# Fitting a nanobody to the toxin RelE

The site on the addiction module toxin RelE from Akkermansiaceae poses a problem of mixed chemistry. Leucine, isoleucine and valine side chains from its helices and strands lie among arginines, lysines and glutamates. A binder has to cover the nonpolar surface while leaving those charges either paired or exposed to water.

Target sequence: MSKWNIIEAAQYHRDLKKMLKKYPRETRQMLVNLVRYREALEGCDNPLLLVQFPFVHRETSGCHALTQQPLSSAAQTRLYLYCHIDEHNLHLICLGDKHSQPGDNRFCSEYVKNLKS

Starting nanobody (VHH): QVQLVESGGGLVQAGGSLRLSCAVSGRISDRWAIGWFRQAPGKEREFVAGIRWGDGSTYVADSAKGRFTISRDNAKNSVYLQMDSLKPEDTALYYCAAAFLFRYSDVGDELYYLYWGQGTQVTVSS

Here is the predicted structure of the unmutated complex.
């Protein structure tokens, strides 16, 4: 029984479809880590402890990013799934690579700001 | 971590029936789907049937419609593929797989399936 809701931004949906097609191996490994993260949320009183996972990173936007860690030697790129926790809502905001990080973090900041308005 | 183990494959005459079982271990919840895929020699793997864990809704590929039925037993954490009126072209290695569903996920799209069993062989002789 899950008390957590997953809320998917429209941008996340578009990014996911693109990356599943372009980098299916990397994207699926990242999605496995998302499943692990959600599983940990359901058993955790303090979500801040989840930054202990090697695939969880805190970003300048205040959001978290999930990656495909451990990184396979065959990986063509490193992907970042940007998410945010608000109450029991896990928001999946967008998905990008290292080169898109500045824009992704700006998008995440605006997304989070709009949740609080 | 989700693990899947298929069983129930074998040799059957055309027109016969088989029931495949998929034992699912690990944490499965409302946003999961379990699907059956098959791959015949020299062909691409294709979707056969799937079931959403949350509401039990089922999806059957056109090639199997009217002949195959997918069902689940929540108490045993198992999924079944009942295959009736089997034809030689149903001969394939059958895989059970698990997908984590997002809002626009297609249960028949292999790309959303994160965990795969090792497969069970079905051979239909004429």
């Amino acid at each position: 029984m899950s008390k957590w809701n997953i809320i998917e931004a429209a941008q996340y949906h578009r990014d996911l479809k693109k990356m599943l097609k372009k980098y299916p191996r990397e994207t699926r490994q990242m999605l496995v880590n998302l499943v692990r993260y959600r599983e940990a949320l359901e058993g955790c009183d303090n979500p801040l402890l989840l930054v202990q996972f090697p695939f969880v990173h805190r970003e300048t936007s205040g959001c978290h990013a999930l990656t495909q860690q451990p990184l396979s030697s065959a990986a063509q790129t490193r992907l970042y799934l940007y998410c945010h926790i608000d109450e029991h809502n896990l928001h999946l905001i967008c998905l990008g690579d290292k080169h898109s990080q500045p824009g992704d973090n700006r998008f995440c900041s605006e997304y989070v700001k709009n949740l609080k308005s | 971590q989700v693990q899947l183990v298929e069983s129930g494959g074998g040799l059957v005459q055309a027109g016969g029936s088989l029931r495949l079982s998929c034992a699912v271990s690990g944490r499965i919840s409302d946003r999961w789907a379990i699907g059956w895929f098959r791959q015949a020699p020299g062909k691409e793997r294709e979707f056969v049937a799937g079931i959403r864990w949350g509401d039990g809704s089922t999806y059957v590929a056109d090639s199997a419609k009217g002949r195959f039925t997918i069902s689940r037993d929540n108490a045993k954490n198992s999924v079944y593929l009942q295959m009736d009126s089997l034809k030689p072209e149903d001969t394939a290695l059958y895989y059970c797989a698990a997908a984590f569903l997002f809002r626009y996920s297609d249960v028949g799209d292999e790309l959303y399936y994160l965990y795969w069993g090792q497969g069970t062989q079905v051979t239909v002789s004429s």

All structures and binding effects described here were predicted by computation, and none was measured. Residues are numbered sequentially along each chain, without an antibody numbering scheme. Every mutation was made in the binder, and each step was built on and compared with the running best.

## Step 1: L to N at position 101

Changing L to N at position 101 ranked worse than the starting design. Binder L101, in CDR3, had no stable contact with the target, yet the variant could not be placed with confidence. Leucine may have supported the loop's shape, but the contacts did not explain the result.

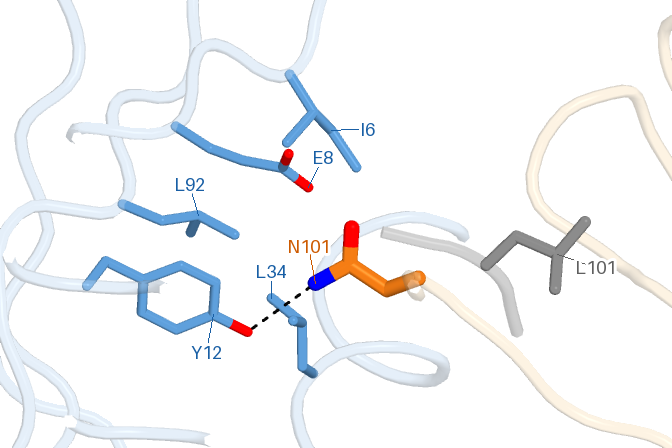
L to N at position 101 is shown near target I6, E8, Y12, L34 and L92, with the old side chain gray, the new one orange and target residues blue. Here and below, any dashes link polar atoms that lie close in one sampled model; the description keeps to bonds found in a majority of the models.

## Step 2: F to Q at position 100

With F to Q at position 100, the nanobody was far less likely to bind, by the model. Binder F100, in CDR3, had rested against target I6, V35 and R38, spanning a strand and a helix. No reliable complex emerged with glutamine, whose polar amide was probably a poor substitute for a ring on this largely nonpolar patch.

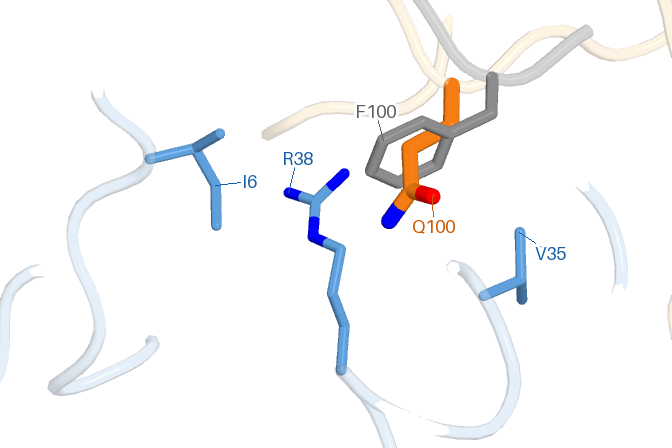
F to Q at position 100 is shown with target I6, V35 and R38.

## Step 3: Y to L at position 104 and L to I at position 111

Combining Y to L at position 104 with L to I at position 111 ranked far worse. In CDR3, Y104 had lain against target H13 and L111 against target L20, and the variant's placement was uncertain. Isoleucine branches closer to the backbone than leucine and may have fitted differently, but this step alone could not separate the mutations.

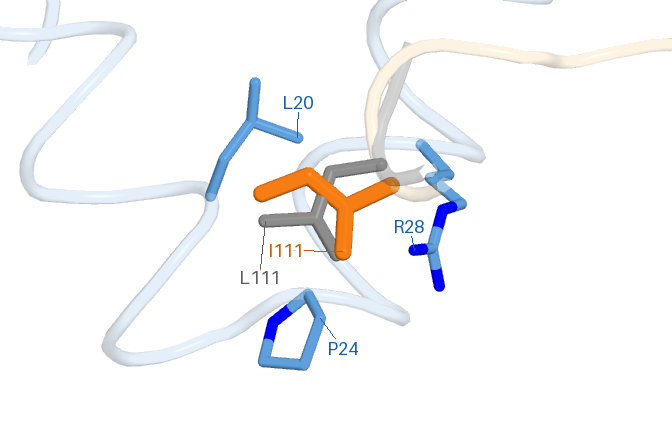
L to I at position 111 is shown with target L20, P24 and R28.

## Step 4: Y to D at position 113 and Y to F at position 115

The pairing of Y to D at position 113 and Y to F at position 115 was computed to be highly unfavorable. Near the end of CDR3, Y113 had only grazed target R28, while Y115 had covered target V32. The variant had no dependable pose, so nothing showed the aspartate pairing with that arginine. Either the lost ring at 113 or the lost hydroxyl at 115 might have unsettled the loop.

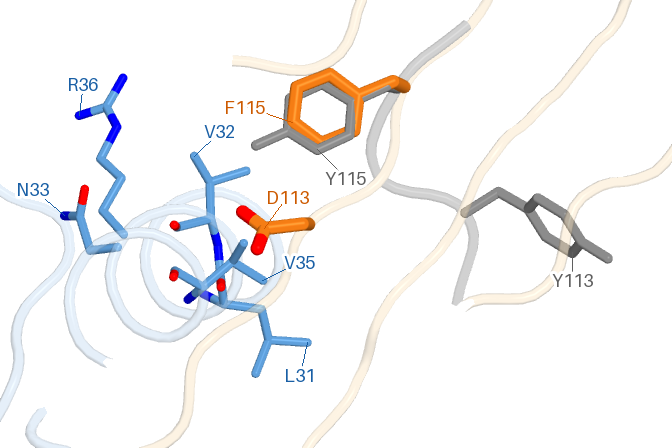
Y to D at position 113 and Y to F at position 115 are overlaid on the earlier pose, near target L31, V32, N33, V35 and R36.

## Step 5: Y to L at position 104

On its own, Y to L at position 104 ranked better, and this design became the running best. The tyrosine had touched target H13, whereas the leucine made no lasting contact. Elsewhere, binder D30 gained a salt bridge to target R38, binder F100 exchanged target R38 for L34, and binder F102 exchanged target L31 for I6. Binder R103 lost a backbone hydrogen bond to target E8.

The benefit may therefore have come from the interface settling differently. The result also suggested that the loss in step 3 came from isoleucine at 111, alone or through the combination.

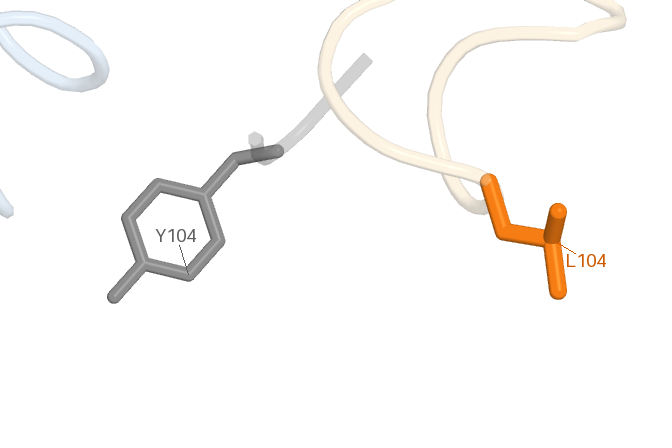
Y to L at position 104 is shown with the earlier binder laid onto the variant's pose and no target residue near enough to draw.

## Step 6: Y to H at position 113 and L to I at position 114

A much weaker binder was expected from Y to H at position 113 together with L to I at position 114. Binder Y113 had brushed target R28, and its CDR3 neighbor L114 had sat against target R28 and L31. The model found no convincing arrangement afterward. Reshaping the more engaged residue, L114, was a plausible cause, although neither mutation was tested alone.

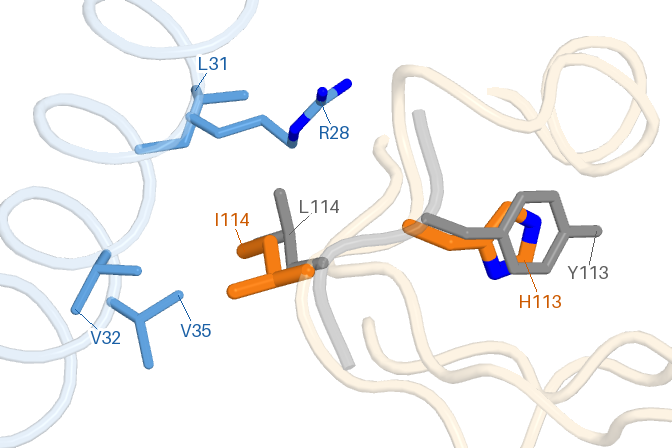
Y to H at position 113 and L to I at position 114 are shown with target R28, L31, V32 and V35.

## Step 7: R to D at position 103 and D to N at position 106

The variant with R to D at position 103 and D to N at position 106 ranked far worse. In CDR3, R103 had leaned on target H13, while D106 had no persistent partner on the target. The new complex was too uncertain to interpret. Shortening residue 103 and reversing its charge may have removed useful packing, but an effect of N106 on the loop remained possible.

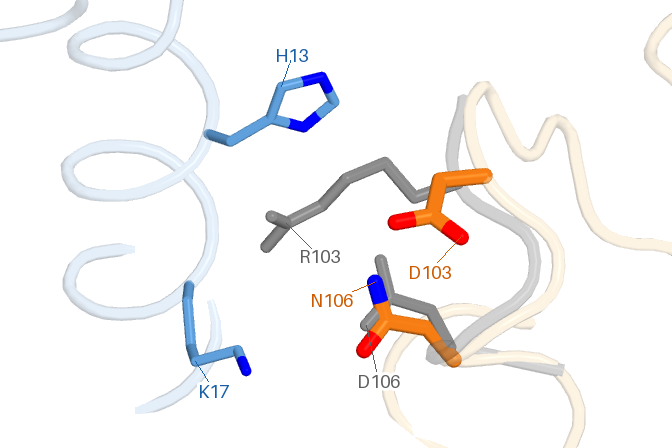
R to D at position 103 and D to N at position 106 are overlaid on the earlier pose, beside target H13 and K17.

## Step 8: F to M at position 100

The model judged F to M at position 100 strongly unfavorable. The ring had covered target I6, L34 and V35, and the methionine variant lacked a trustworthy pose. Since methionine is nonpolar but flexible, hydrophobicity alone seemed insufficient here.

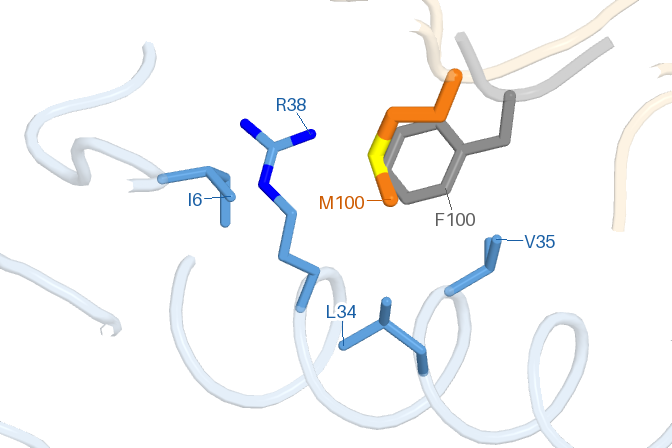
F to M at position 100 is shown with target I6, L34, V35 and R38.

## Step 9: D to Q at position 30 and F to I at position 102

Together, D to Q at position 30 and F to I at position 102 made the nanobody more likely to bind, by the model, and both joined L104 in the running best. D30, in CDR1, had formed a salt bridge with target R38. F102, in CDR3, had contacted target I6, E8, Y12, H13, L34 and L92. Neither replacement held a steady contact, although binder L101 now reached target I6.

The contacts did not readily explain the gain. A smaller residue at 102 may have let the loop sit more comfortably, but the credit belonged to the pair.

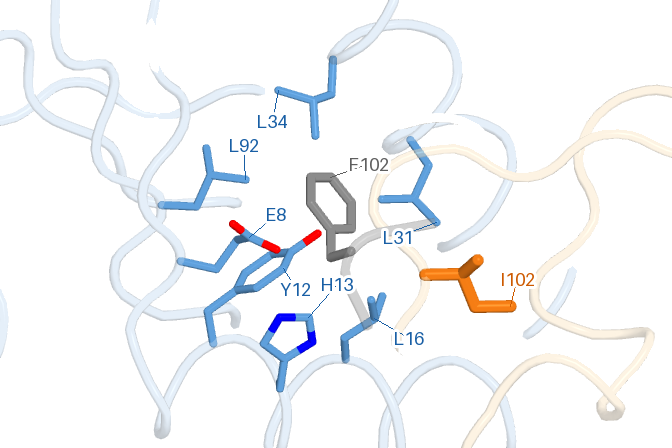
F to I at position 102 is shown with target E8, Y12, H13, L16, L31, L34 and L92.

## Step 10: W to T at position 32 and R to S at position 103

Making W to T at position 32 alongside R to S at position 103 ranked far worse than the new running best. W32, in CDR1, had met target V35, and binder R103 had met target H13. No clear binding mode remained. Both replacements were small and polar and probably covered less surface, though their separate costs were unknown.

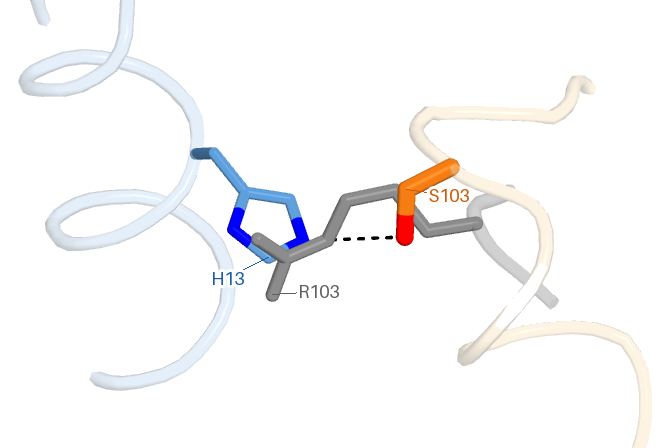
R to S at position 103 is shown with target H13.

## Step 11: L to F at position 114

The mutation L to F at position 114 was expected to give a far weaker binder. Leucine had nestled against target R28, L31 and V32, and the variant could not be positioned reliably. Phenylalanine kept the nonpolar character, so its larger, flatter shape was the likely difficulty against this helix.

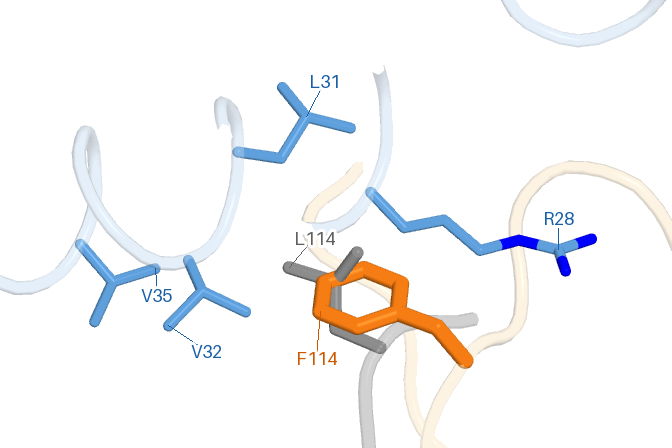
L to F at position 114 is shown with target R28, L31, V32 and V35.

## Step 12: L to F at position 111

Binding was far less likely, by the model, after L to F at position 111. Leucine had packed against target L20 and K21 while its backbone hydrogen-bonded to target R28. Phenylalanine retained the hydrogen bond but lost the packing, which suggested that side-chain fit mattered even with the backbone still attached.

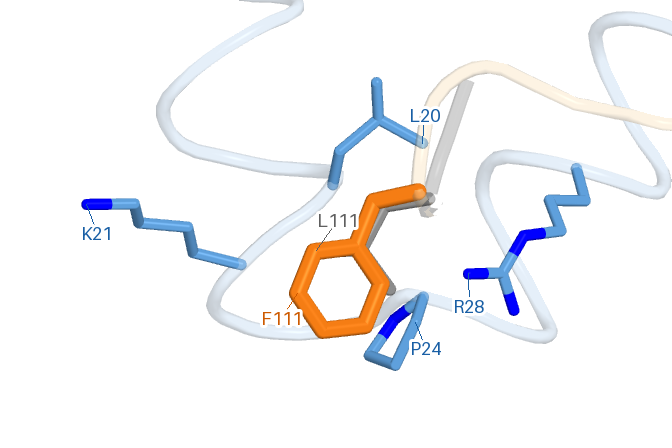
L to F at position 111 is shown with target L20, K21, P24 and R28.

## Step 13: R to K at position 31 and Y to F at position 112

The design carrying R to K at position 31 and Y to F at position 112 ranked worse. R31, in CDR1, had made a hydrogen bond to the backbone of target I6 and a salt bridge with target E8. Lysine merely skimmed target I6 and R38. Binder F112 kept the tyrosine's contacts with target L16 and L20, and binder R103 and D106 gained hydrogen bonds to target H13.

This pattern pointed to position 31 without isolating it. Arginine's broad guanidinium group can engage neighboring acceptors together more readily than lysine's amine.

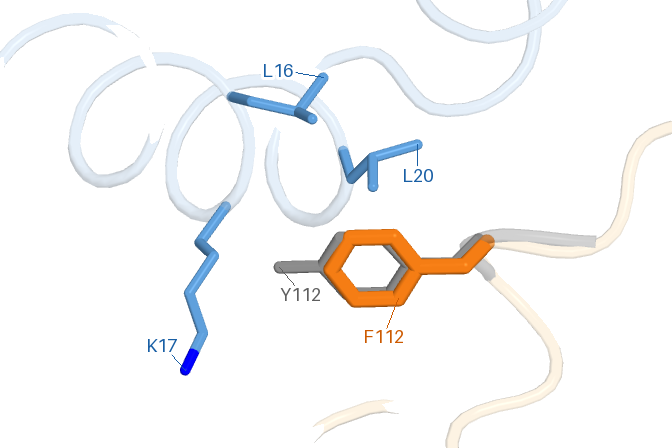
Y to F at position 112 is shown with target L16, K17 and L20.

## Step 14: F to G at position 100

Changing F to G at position 100 was computed to be very unfavorable. Packing against target I6, L34, V35 and R38 dwindled to a faint touch on V35. Binder L101 moved from target I6 to L34, binder R31 lost its hydrogen bond to target I6, and binder R103 approached the like charge of target K17. Removing the ring apparently disturbed the interface well beyond its own patch.

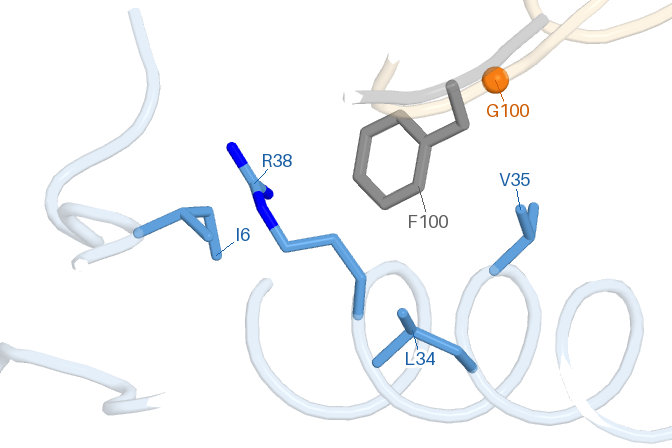
F to G at position 100 is shown with target I6, L34, V35 and R38.

## Step 15: L to Y at position 114

The ranking was far worse with L to Y at position 114. Leucine's fit against target R28, L31 and V32 gave way to an unresolved pose. As with phenylalanine, an aromatic ring appeared too bulky here, and adding a hydroxyl offered no rescue.

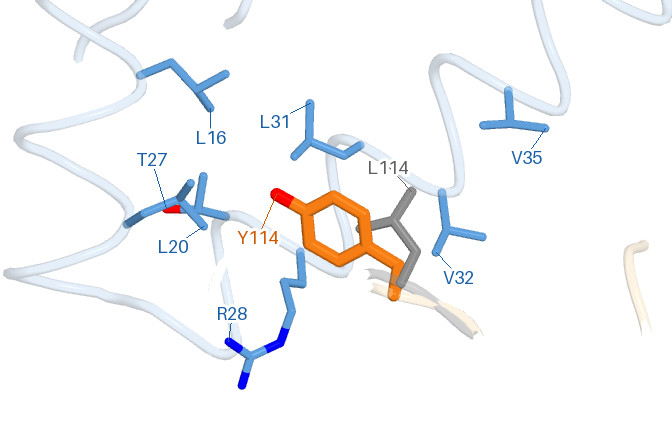
L to Y at position 114 is overlaid on the earlier pose, among target residues including R28, L31, V32 and V35.

## Step 16: F to E at position 100

A far weaker binder was predicted for F to E at position 100. Glutamate stayed against target R38 and formed a salt bridge with it, but gave up target I6, L34 and V35. Binder R31 lost its hydrogen bond to target I6 and its salt bridge to target E8, and came close to the positive charge of target R38. Binder R31 and I102 replaced L101 in packing against target I6. The new ion pair seemingly could not repay the lost nonpolar cover and polar bonds.

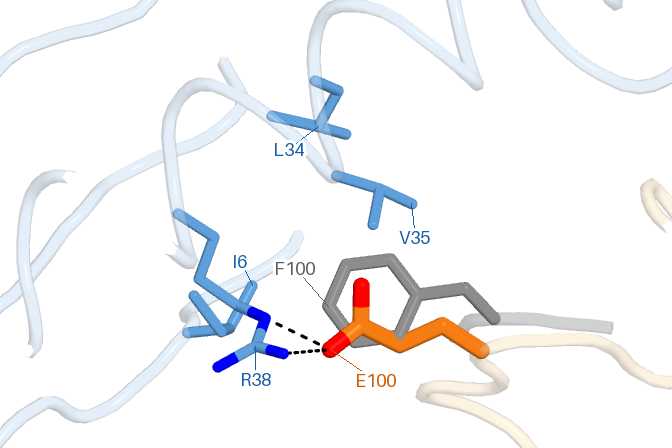
F to E at position 100 is shown with target I6, L34, V35 and R38.

## Step 17: W to R at position 32

By the model, W to R at position 32 left the nanobody much less likely to bind. Tryptophan had rested on target V35, and no credible complex was found with arginine. A flexible, charged side chain was presumably a poor partner for valine, particularly on a helix already rich in arginines.

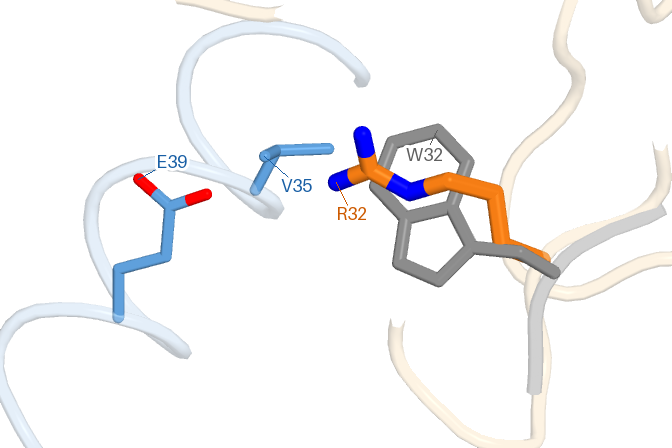
W to R at position 32 is shown with target V35 and E39.

## Step 18: F to V at position 100

The mutation F to V at position 100 ranked far worse. Phenylalanine had spanned target I6, L34, V35 and R38, while the valine variant had no well-defined placement. Although nonpolar, valine was probably too short to reach across that surface.

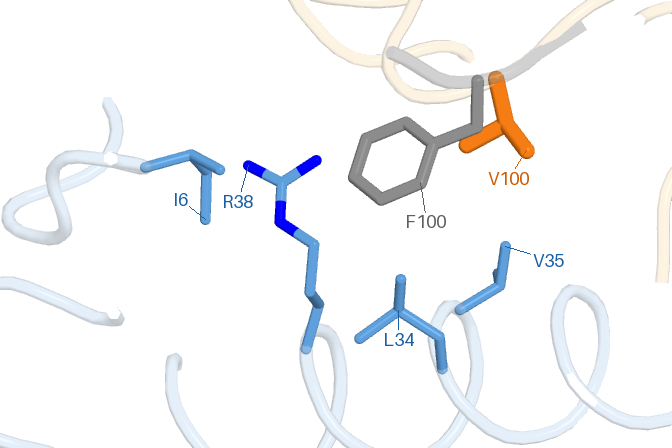
F to V at position 100 is shown with target I6, L34, V35 and R38.

## The resulting design

The overall best was the design from step 9, carrying D to Q at position 30, F to I at position 102 and Y to L at position 104. It ranked far better than the start, and its interface was predicted with confidence.

Final sequence: QVQLVESGGGLVQAGGSLRLSCAVSGRISQRWAIGWFRQAPGKEREFVAGIRWGDGSTYVADSAKGRFTISRDNAKNSVYLQMDSLKPEDTALYYCAAAFLIRLSDVGDELYYLYWGQGTQVTVSS

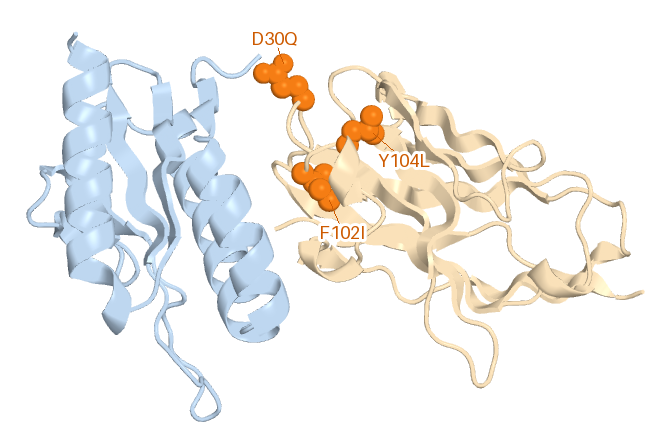
The whole final complex is shown with the target pale blue, the binder pale orange and the side chains that differ from the start as orange spheres.

## What this target wants from a binder

The predictions favored closely fitted nonpolar side chains. The clearest case was phenylalanine at binder position 100, across target I6, L34, V35 and R38, where glutamine, methionine, glycine, glutamate and valine all ranked far worse. Leucine was preferred at 111, against target L20 and K21, and at 114, against target R28, L31 and V32. Tryptophan was preferred at 32, over target V35. Leucine outranked asparagine at 101 and touched target I6 in the final design.

The favored design also kept binder R31 bonded to target E8 and the I6 backbone, binder R103 against target H13, and an aromatic ring at 112 over target L16 and L20. These positions changed only in pairs, so their individual needs were less certain. Both improvements included trading an aromatic residue for a smaller aliphatic one, at 104 or 102, though only the former was isolated.

The predictions argued against losing the ring at 100, even for a salt bridge, against putting rings at 111 or 114, and against arginine at 32.